Side chains at the interface of a minibinder and a RES domain protein

A tryptophan near the end of the target chain, just after two prolines, is the most distinctive residue of this site. The target is a RES domain protein from Streptomyces, and the binder is a helical miniprotein of 78 residues. Every structure and binding outcome here comes from computation, and none from experiment.

Target sequence: MCKRIDPFPYDLKPHQEILPIGTKLWRMHSSKRPAHAFRPFTPEGGGRFDGSVEDPYACLYVAKDRSTALAETLLRTLDYDPRTSSRLIQRAAITGKSLSAMRTRCELLVVPLISAEQLADVCQDARLLEGEGAAYYCEQTRPWSSNIRLQAPDITGLLWQSKRNQPRHALVLFEDRCRAYDHQPLELVEDAESIPDLGSEAGIEMVNRLLQPLRAAVAPAETSPPWADSV

Starting binder sequence: SAREIFERRKRKIVEYLRRVRKRLNPYELRLLAVVFLRRILDSFLSSPNITEEDRKLFESYKELGTFNELVREIMKEV

Predicted structure:
């Protein structure tokens, strides 16, 4: 649980950039809920730029491409196995999950946290994005998110390079800053590249194809030993 | 001999992976090779009839470097 934030000492000049109307975005999500549903604040935390008790906003994490959407969810905690030189994704991690396309309904004003100049504009450097874990998020990324929001009240989200699929981009949107579209700046789209059931045979094949460059694969179905019929 | 059976089972892994390689990427194929090779070794090491000589040999095959060399040999044939 994050502690109360003491007065923030920095004057920030967050860089602001327009994400155009019609921008396609991707999310891996529970099949029981729409891809564009904002997640309410919880005190236990969640993502890097979630709200806090003092600033308890709902947010939505999305990616600019399918591979990044999958990587951000599936590869967070996976270690490489020295015997395979790859990472194993358990089938349970994709059960009941979808990979869906969305599109922006409006221009979104976002703060990019990608270049050194952009990070300096919020009194930070690359270390902001390198840290992991709840303690780090409570002390660094979440207080910075809240104060960027405070000092740039018109921004709707933050944009950064995915740690799981650099240099591709991840984005967080703040529900309370999307009032102009009744708190829903995204529309669901039908796309041939969407995967409604990631746990299906076809879904697993596509996950393996998309994550092959990152040396990750879903566990194969149980198979009989190939030598059983020769003994 | 146990060594002859081991080599035959290793060839069966190669044959299987060749049959599925058009449907699987290289990391999926290597994962299967690792799973099957481990099963071979565990099968021999759990046998009550294994000789002391064969037990030492197959235990050495489980060491990371040697194990990875065996997997590499399999994958070179696929």
């Amino acid at each position: 649980m994050c502690k109360r934030i003491d007065p923030f000492p920095y004057d920030l000049k967050p860089h602001q950039e327009i994400l155009p109307i019609g921008t396609k975005l991707w999310r891996m999500h529970s099949s029981k809920r729409p891809a564009h549903a904002f997640r309410p604040f919880t005190p236990e935390g969640g993502g890097r730029f979630d709200g806090s008790v003092e600033d308890p906003y709902a947010c939505l994490y999305v990616a600019k491409d399918r591979s990044t959407a999958l990587a951000e969810t599936l590869l967070r905690t996976l270690d490489y196995d020295p015997r395979t030189s790859s990472r194993l994704i358990q089938r349970a991690a994709i059960t009941g999950k979808s990979l869906s396309a969305m599109r922006t309904r409006c221009e979104l004003l976002v703060v990019p946290l990608i270049s050194a100049e952009q990070l300096a504009d919020v009194c930070q450097d690359a270390r902001l994005l390198e840290g992991e874990g709840a303690a780090y998020y409570c002390e660094q990324t979440r207080p910075w998110s809240s104060n960027i929001r405070l000092q740039a009240p018109d921004i709707t989200g933050l944009l950064w390079q995915s740690k799981r699929n650099q240099p591709r981009h991840a984005l967080v949107l703040f529900e309370d800053r999307c009032r102009a579209y009744d708190h829903q700046p995204l529309e669901l789209v039908e796309d041939a590249e969407s995967i409604p059931d990631l746990g299906s045979e076809a879904g697993i094949e596509m996950v393996n194809r998309l994550l092959q460059p990152l040396r990750a694969a879903v566990a194969p179905a149980e198979t009989s030993p190939p030598w059983a019929d020769s003994v | 001999s146990a060594r002859e059976i081991f080599e035959r089972r290793k060839r069966k892994i190669v044959e299987y992976l060749r049959r599925v390689r058009k449907r699987l990427n290289p990391y999926e194929l290597r994962l299967l090779a690792v799973v099957f090779l481990r099963r071979i070794l565990d099968s021999f090491l759990s046998s009550p009839n294994i000789t002391e000589e064969d037990r030492k040999l197959f235990e050495s095959y489980k060491e990371l470097g040697t194990f990875n060399e065996l997997v590499r040999e399999i994958m070179k044939e696929v």

In the starting model, binder helix 1 lies against target P226 and W227. Helix 2 runs across the site, meeting target N208 and Q212, the loop leading from P220 toward W227, and a second loop around R83, which helix 4 also touches. Residues numbered above 78 always belong to the target. Each step makes substitutions in the current lead, the best design so far, which at first is the starting binder.

Step 1 is F36M, in binder helix 2, where the phenylalanine rests against target P225, P226 and W227. Given F36M, the variant is expected to fall short of the current lead in binding. It has no reliable modelled pose, so its contacts are unknown. Aromatic faces stack well on proline rings, and a flexible methionine may be a poor replacement.

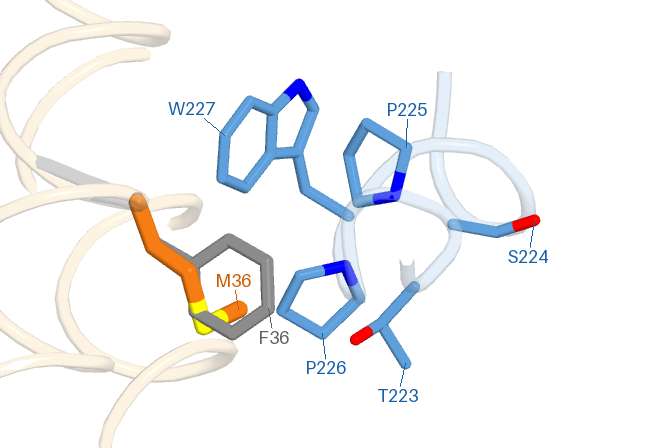
F36M laid onto the earlier design's pose near target P225, P226 and W227, with the old side chain gray, the new one orange and target residues blue. Throughout, dashed lines are the polar contacts of just the one model drawn; some don't hold up in repeat predictions, and the text doesn't count them.

Step 2 is R9K, in helix 1, where the arginine lies against target W227. The R9K variant is predicted to perform worse than the current lead, and it cannot be placed with confidence. Since the charge is conserved, the difference may lie in arginine's flat guanidinium group, which suits an indole ring.

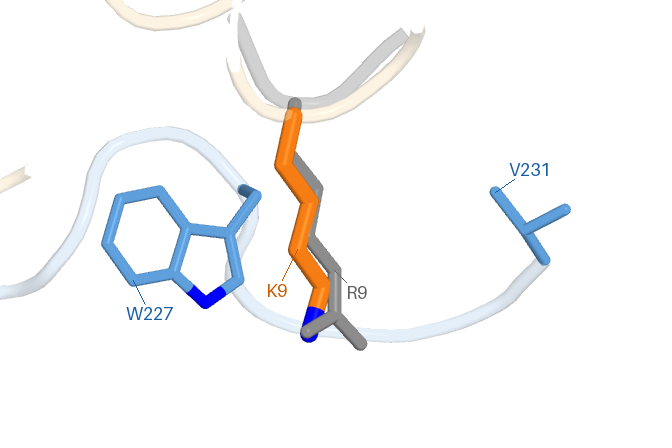
R9K beside target W227 and V231.

Step 3 is E28Y, in helix 2. The glutamate both leans on target N208 and hydrogen bonds to it. The binder bearing E28Y is predicted to stick less well than the current lead. No dependable pose emerges, but a bulky ring plausibly cannot reproduce the fit of a slim carboxylate against that amide.

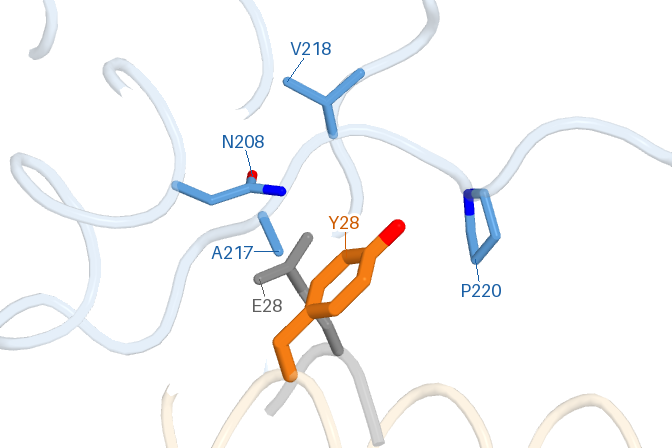
E28Y with target N208, A217, V218 and P220.

Step 4 combines N25H and P26H. Binder N25, in the loop before helix 2, hydrogen bonds to the backbone of target N208 and touches Q212, while P26, at the start of the helix, only grazes Q212. Together the substitutions weaken the computed interaction, and the pose is uncertain. Losing the hydrogen bond or disturbing the start of the helix could be responsible, but the two changes cannot be separated.

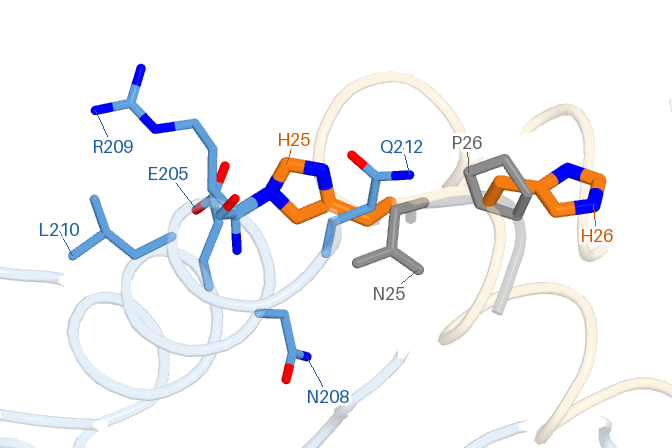
N25H and P26H near target N208, R209 and Q212.

Step 5, still on the starting binder, is V35R. This valine in helix 2 has no lasting contact with the target. The result is predicted to be a far tighter binder than the current lead, and it takes over that role. R35 lies along target P220 and hydrogen bonds to the backbone of P220 and A221. Elsewhere, binder L31 gains contact with target T84, and binder R39 forms a salt bridge with target E222. Arginine probably helps because it can reach backbone carbonyls across the gap and donate hydrogen bonds to them, which valine cannot do.

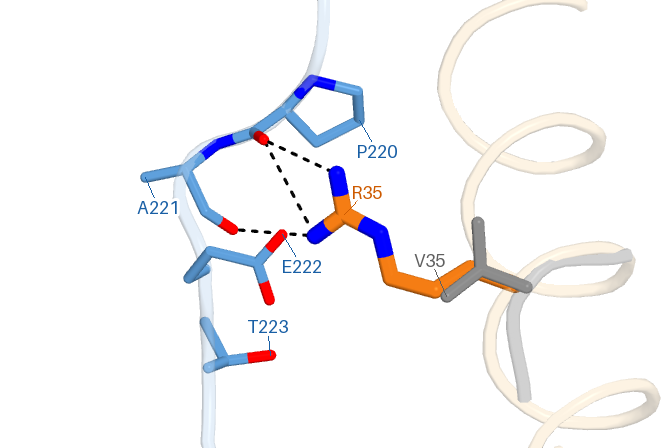
V35R beside target P220, A221, E222 and T223.

Step 6 is I40L, at a helix 2 position that touches target W227. The predicted effect is improved engagement relative to the current lead, so the substitution is carried forward. Leucine also touches W227, while binder F36 loses its contact with that ring. The contacts do not explain the gain, although leucine's greater preference for helices may contribute.

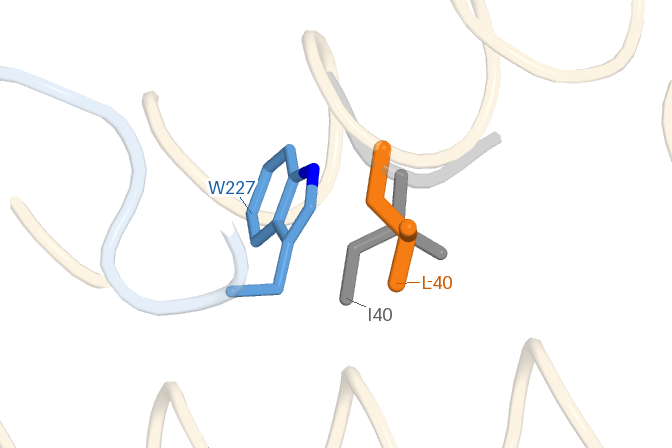
I40L next to target W227.

Step 7 pairs R38K with L40M in helix 2. Binder R38 sits near the like charge of target R83, and L40 rests on W227. With both substitutions, the variant is expected to surpass the current lead in binding, and both are kept. K38 is still a positive charge near R83, and M40 still meets W227. Lysine might ease the repulsion, or methionine might mould better to the indole, but neither can be credited alone.

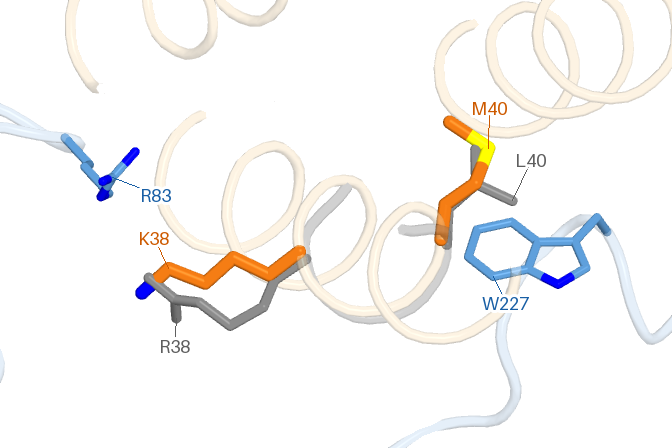
R38K and L40M with target R83 and W227.

Step 8 is K62E, in helix 3, where the binder's backbone hydrogen bonds to target R83. The K62E variant is modelled as performing on par with the current lead, which stays unchanged. E62 makes the same bond, and binder R39 adds one to the backbone of target T223. A main-chain contact probably explains why even a charge reversal matters so little.

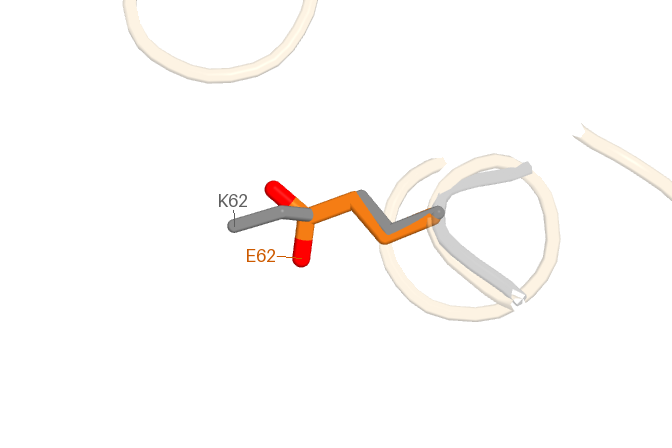
K62E, with no target residue close enough to be drawn.

Step 9 is F67N, in helix 4, where the ring lies against target R83. The binder bearing F67N is predicted to hold the target far less well than the current lead. N67 makes no persistent contact, and the interface rearranges. Binder L31 loses target L88, V34 loses T84, and R35 loses its bond to A221, although binder N25, P26 and R39 gain contacts. A small polar residue probably cannot support the long arginine side chain as a broad ring does.

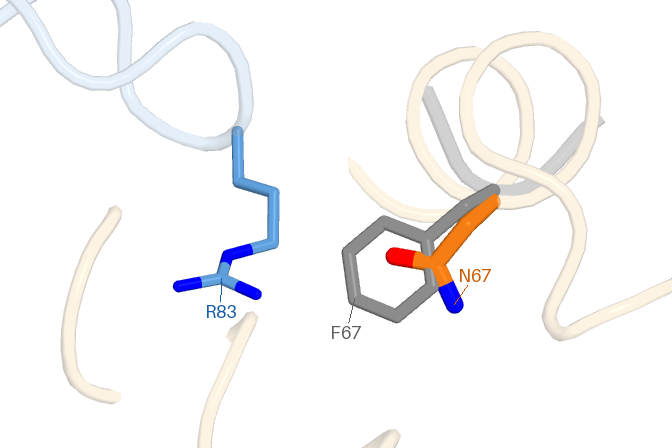
F67N beside target R83.

Step 10 is Y27K, early in helix 2. The tyrosine nestles among target S86, Q212 and R215 and hydrogen bonds to R215. This substitution greatly weakens the predicted interaction compared with the current lead, leaving no trustworthy pose. Lysine presumably lacks the breadth to bridge these two parts of the target, and it would bring a positive charge toward R215.

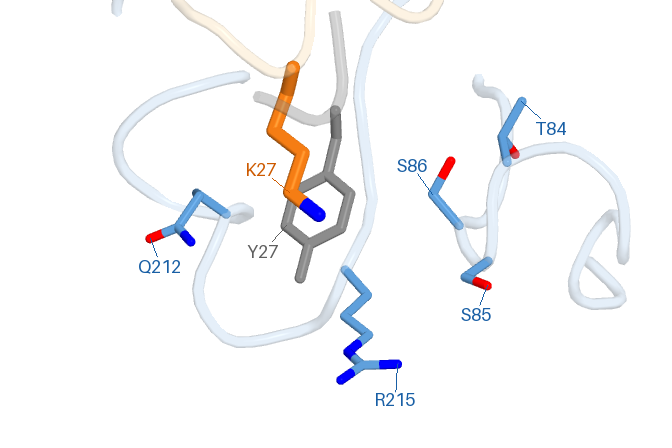
Y27K among target S86, Q212 and R215.

Step 11 is R39K, at the helix 2 arginine that pairs with target E222. The result is computed to be about as tight a binder as the current lead, so R39 stays. Lysine preserves the salt bridge and also touches target W227, which suggests that either positive side chain can serve here.

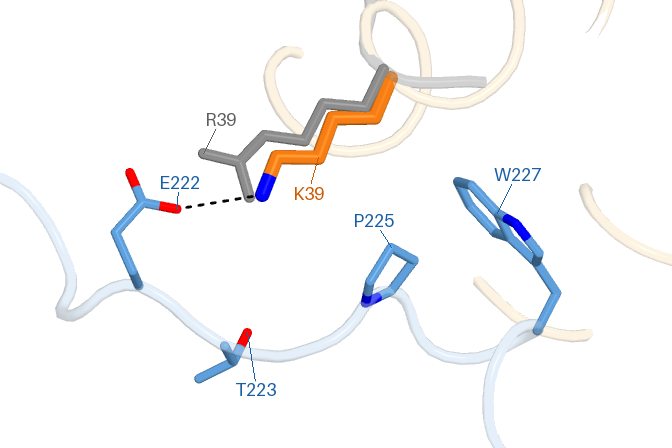
R39K with target E222, T223, P225 and W227.

Step 12, F67L, returns to the binder ring that rests on target R83. Predicted engagement is greatly reduced relative to the current lead. Leucine still touches R83, but binder R30 and K62 both lose their hydrogen bonds to that residue. R30 bonds to the backbone of target T84 instead, and binder N25 and P26 gain contacts. Taken with F67N, this implies that hydrophobic contact alone is insufficient, and that the flat ring may hold R83 in position for its other partners.

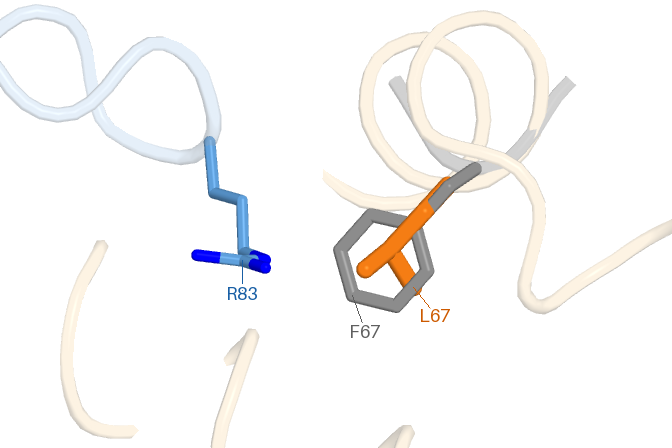
F67L beside target R83.

Step 13 is E28D, which shortens the binder glutamate that lies against target N208 and bonds to it. Given E28D, the variant is expected to fall far short of the current lead in binding. Aspartate keeps the hydrogen bond but loses the packing, and binder K62 loses its backbone bond to target R83. With tyrosine also disfavored, the position seems to need glutamate's particular reach and shape.

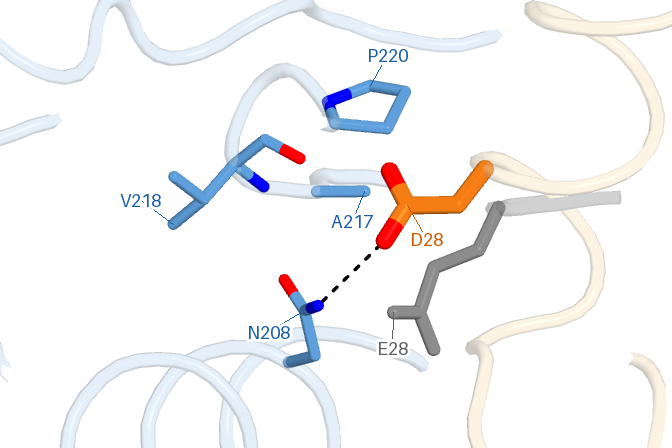
E28D with target N208, A217, V218 and P220.

Step 14 is R39V, again replacing the binder's salt-bridge partner for target E222. Against the target, this variant is predicted to perform worse than the current lead. Valine touches target W227 but cannot pair with E222, and the nonpolar contact apparently does not repay the lost charge.

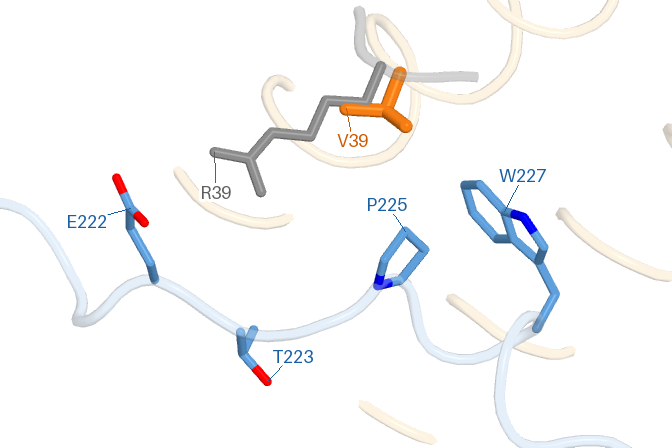
R39V with target E222, T223, P225 and W227.

Step 15 is R30E, in helix 2. The arginine hydrogen bonds to the backbone of target R83 and lies against T84. The binder bearing R30E is expected to stick far less well than the current lead, and its placement is unresolved. A carboxylate cannot donate a hydrogen bond to a backbone carbonyl, which probably matters more than any attraction to the positive side chain of R83.

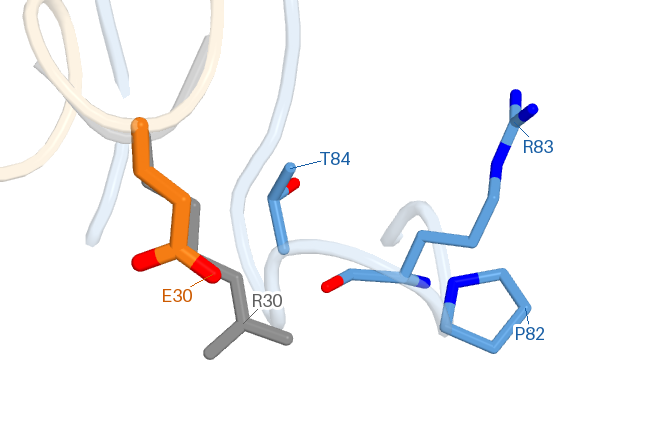
R30E near target P82, R83 and T84.

Step 16 is R39H, another replacement for the binder arginine paired with target E222. It weakens the modelled interaction relative to the current lead. Histidine contacts target P225 and W227 but forms no salt bridge. Because it is mostly uncharged at neutral pH, the result agrees with the lysine and valine variants in pointing to a need for positive charge.

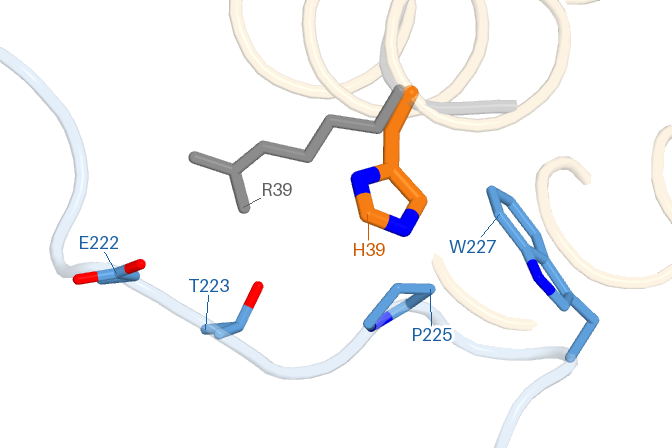
R39H with target E222, T223, P225 and W227.

Step 17 is F36L. In the current lead, this binder phenylalanine covers target P225 and P226. The result is predicted to be a looser binder and is not kept. Leucine reaches only P226, although binder R39 gains a bond to the backbone of target T223. As with methionine, the likely shortcoming is the lack of a ring wide enough to span both prolines.

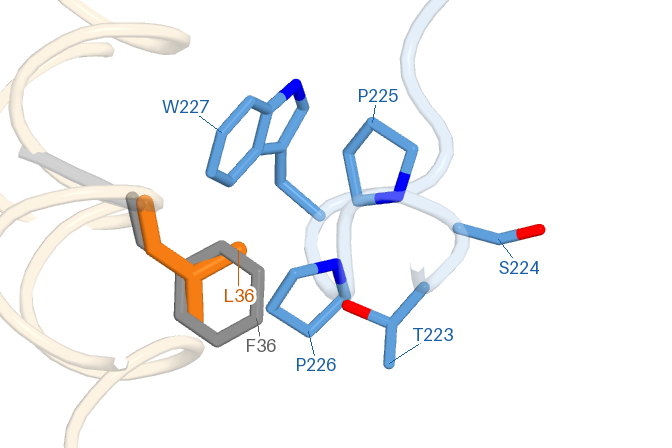
F36L near target P225, P226 and W227.

The best design overall is the one from step 7. It differs from the starting binder by V35R, R38K and I40M, is predicted to bind far better, and has a confidently modelled interface.

Final binder sequence: SAREIFERRKRKIVEYLRRVRKRLNPYELRLLAVRFLKRMLDSFLSSPNITEEDRKLFESYKELGTFNELVREIMKEV

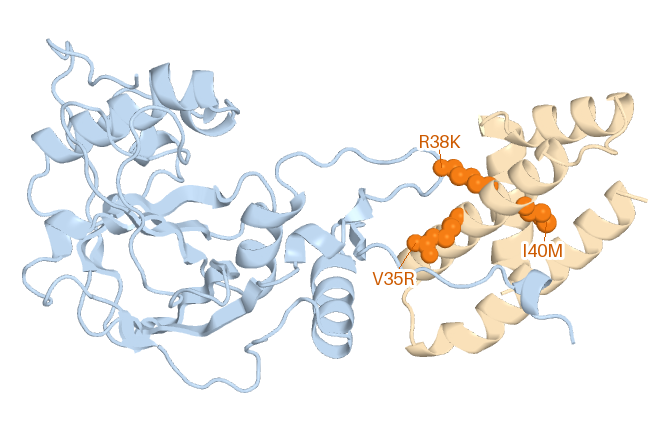
The whole final complex, with the target pale blue, the binder pale orange and the side chains that differ from the start as orange spheres.

The predictions favor a binder whose helix 2 offers long hydrogen bond donors to the backbone of both target loops, with R35 reaching P220 and A221, and R30 reaching R83. They also favor aromatic rings at three binder positions: Y27 among target S86, Q212 and R215, F36 over the proline pair, and F67 against R83. Binder position 28 does best with glutamate against target N208, and position 39 with arginine or lysine opposite E222. Around target W227, arginine is preferred to lysine at binder position 9 and leucine to isoleucine at 40, while methionine at 40 is supported only in combination with K38.

The changes to avoid, on the same computed evidence, are replacing the binder's three rings with nonaromatic side chains, shortening or enlarging E28, reversing the charge of R30, removing the charge at 39, and exchanging N25 and P26 together for histidines. Binder position 62, which contacts the target through its backbone, tolerates a charge reversal. Where the side chain itself makes the contact, even a conservative substitution such as E28D can cost a great deal of predicted binding.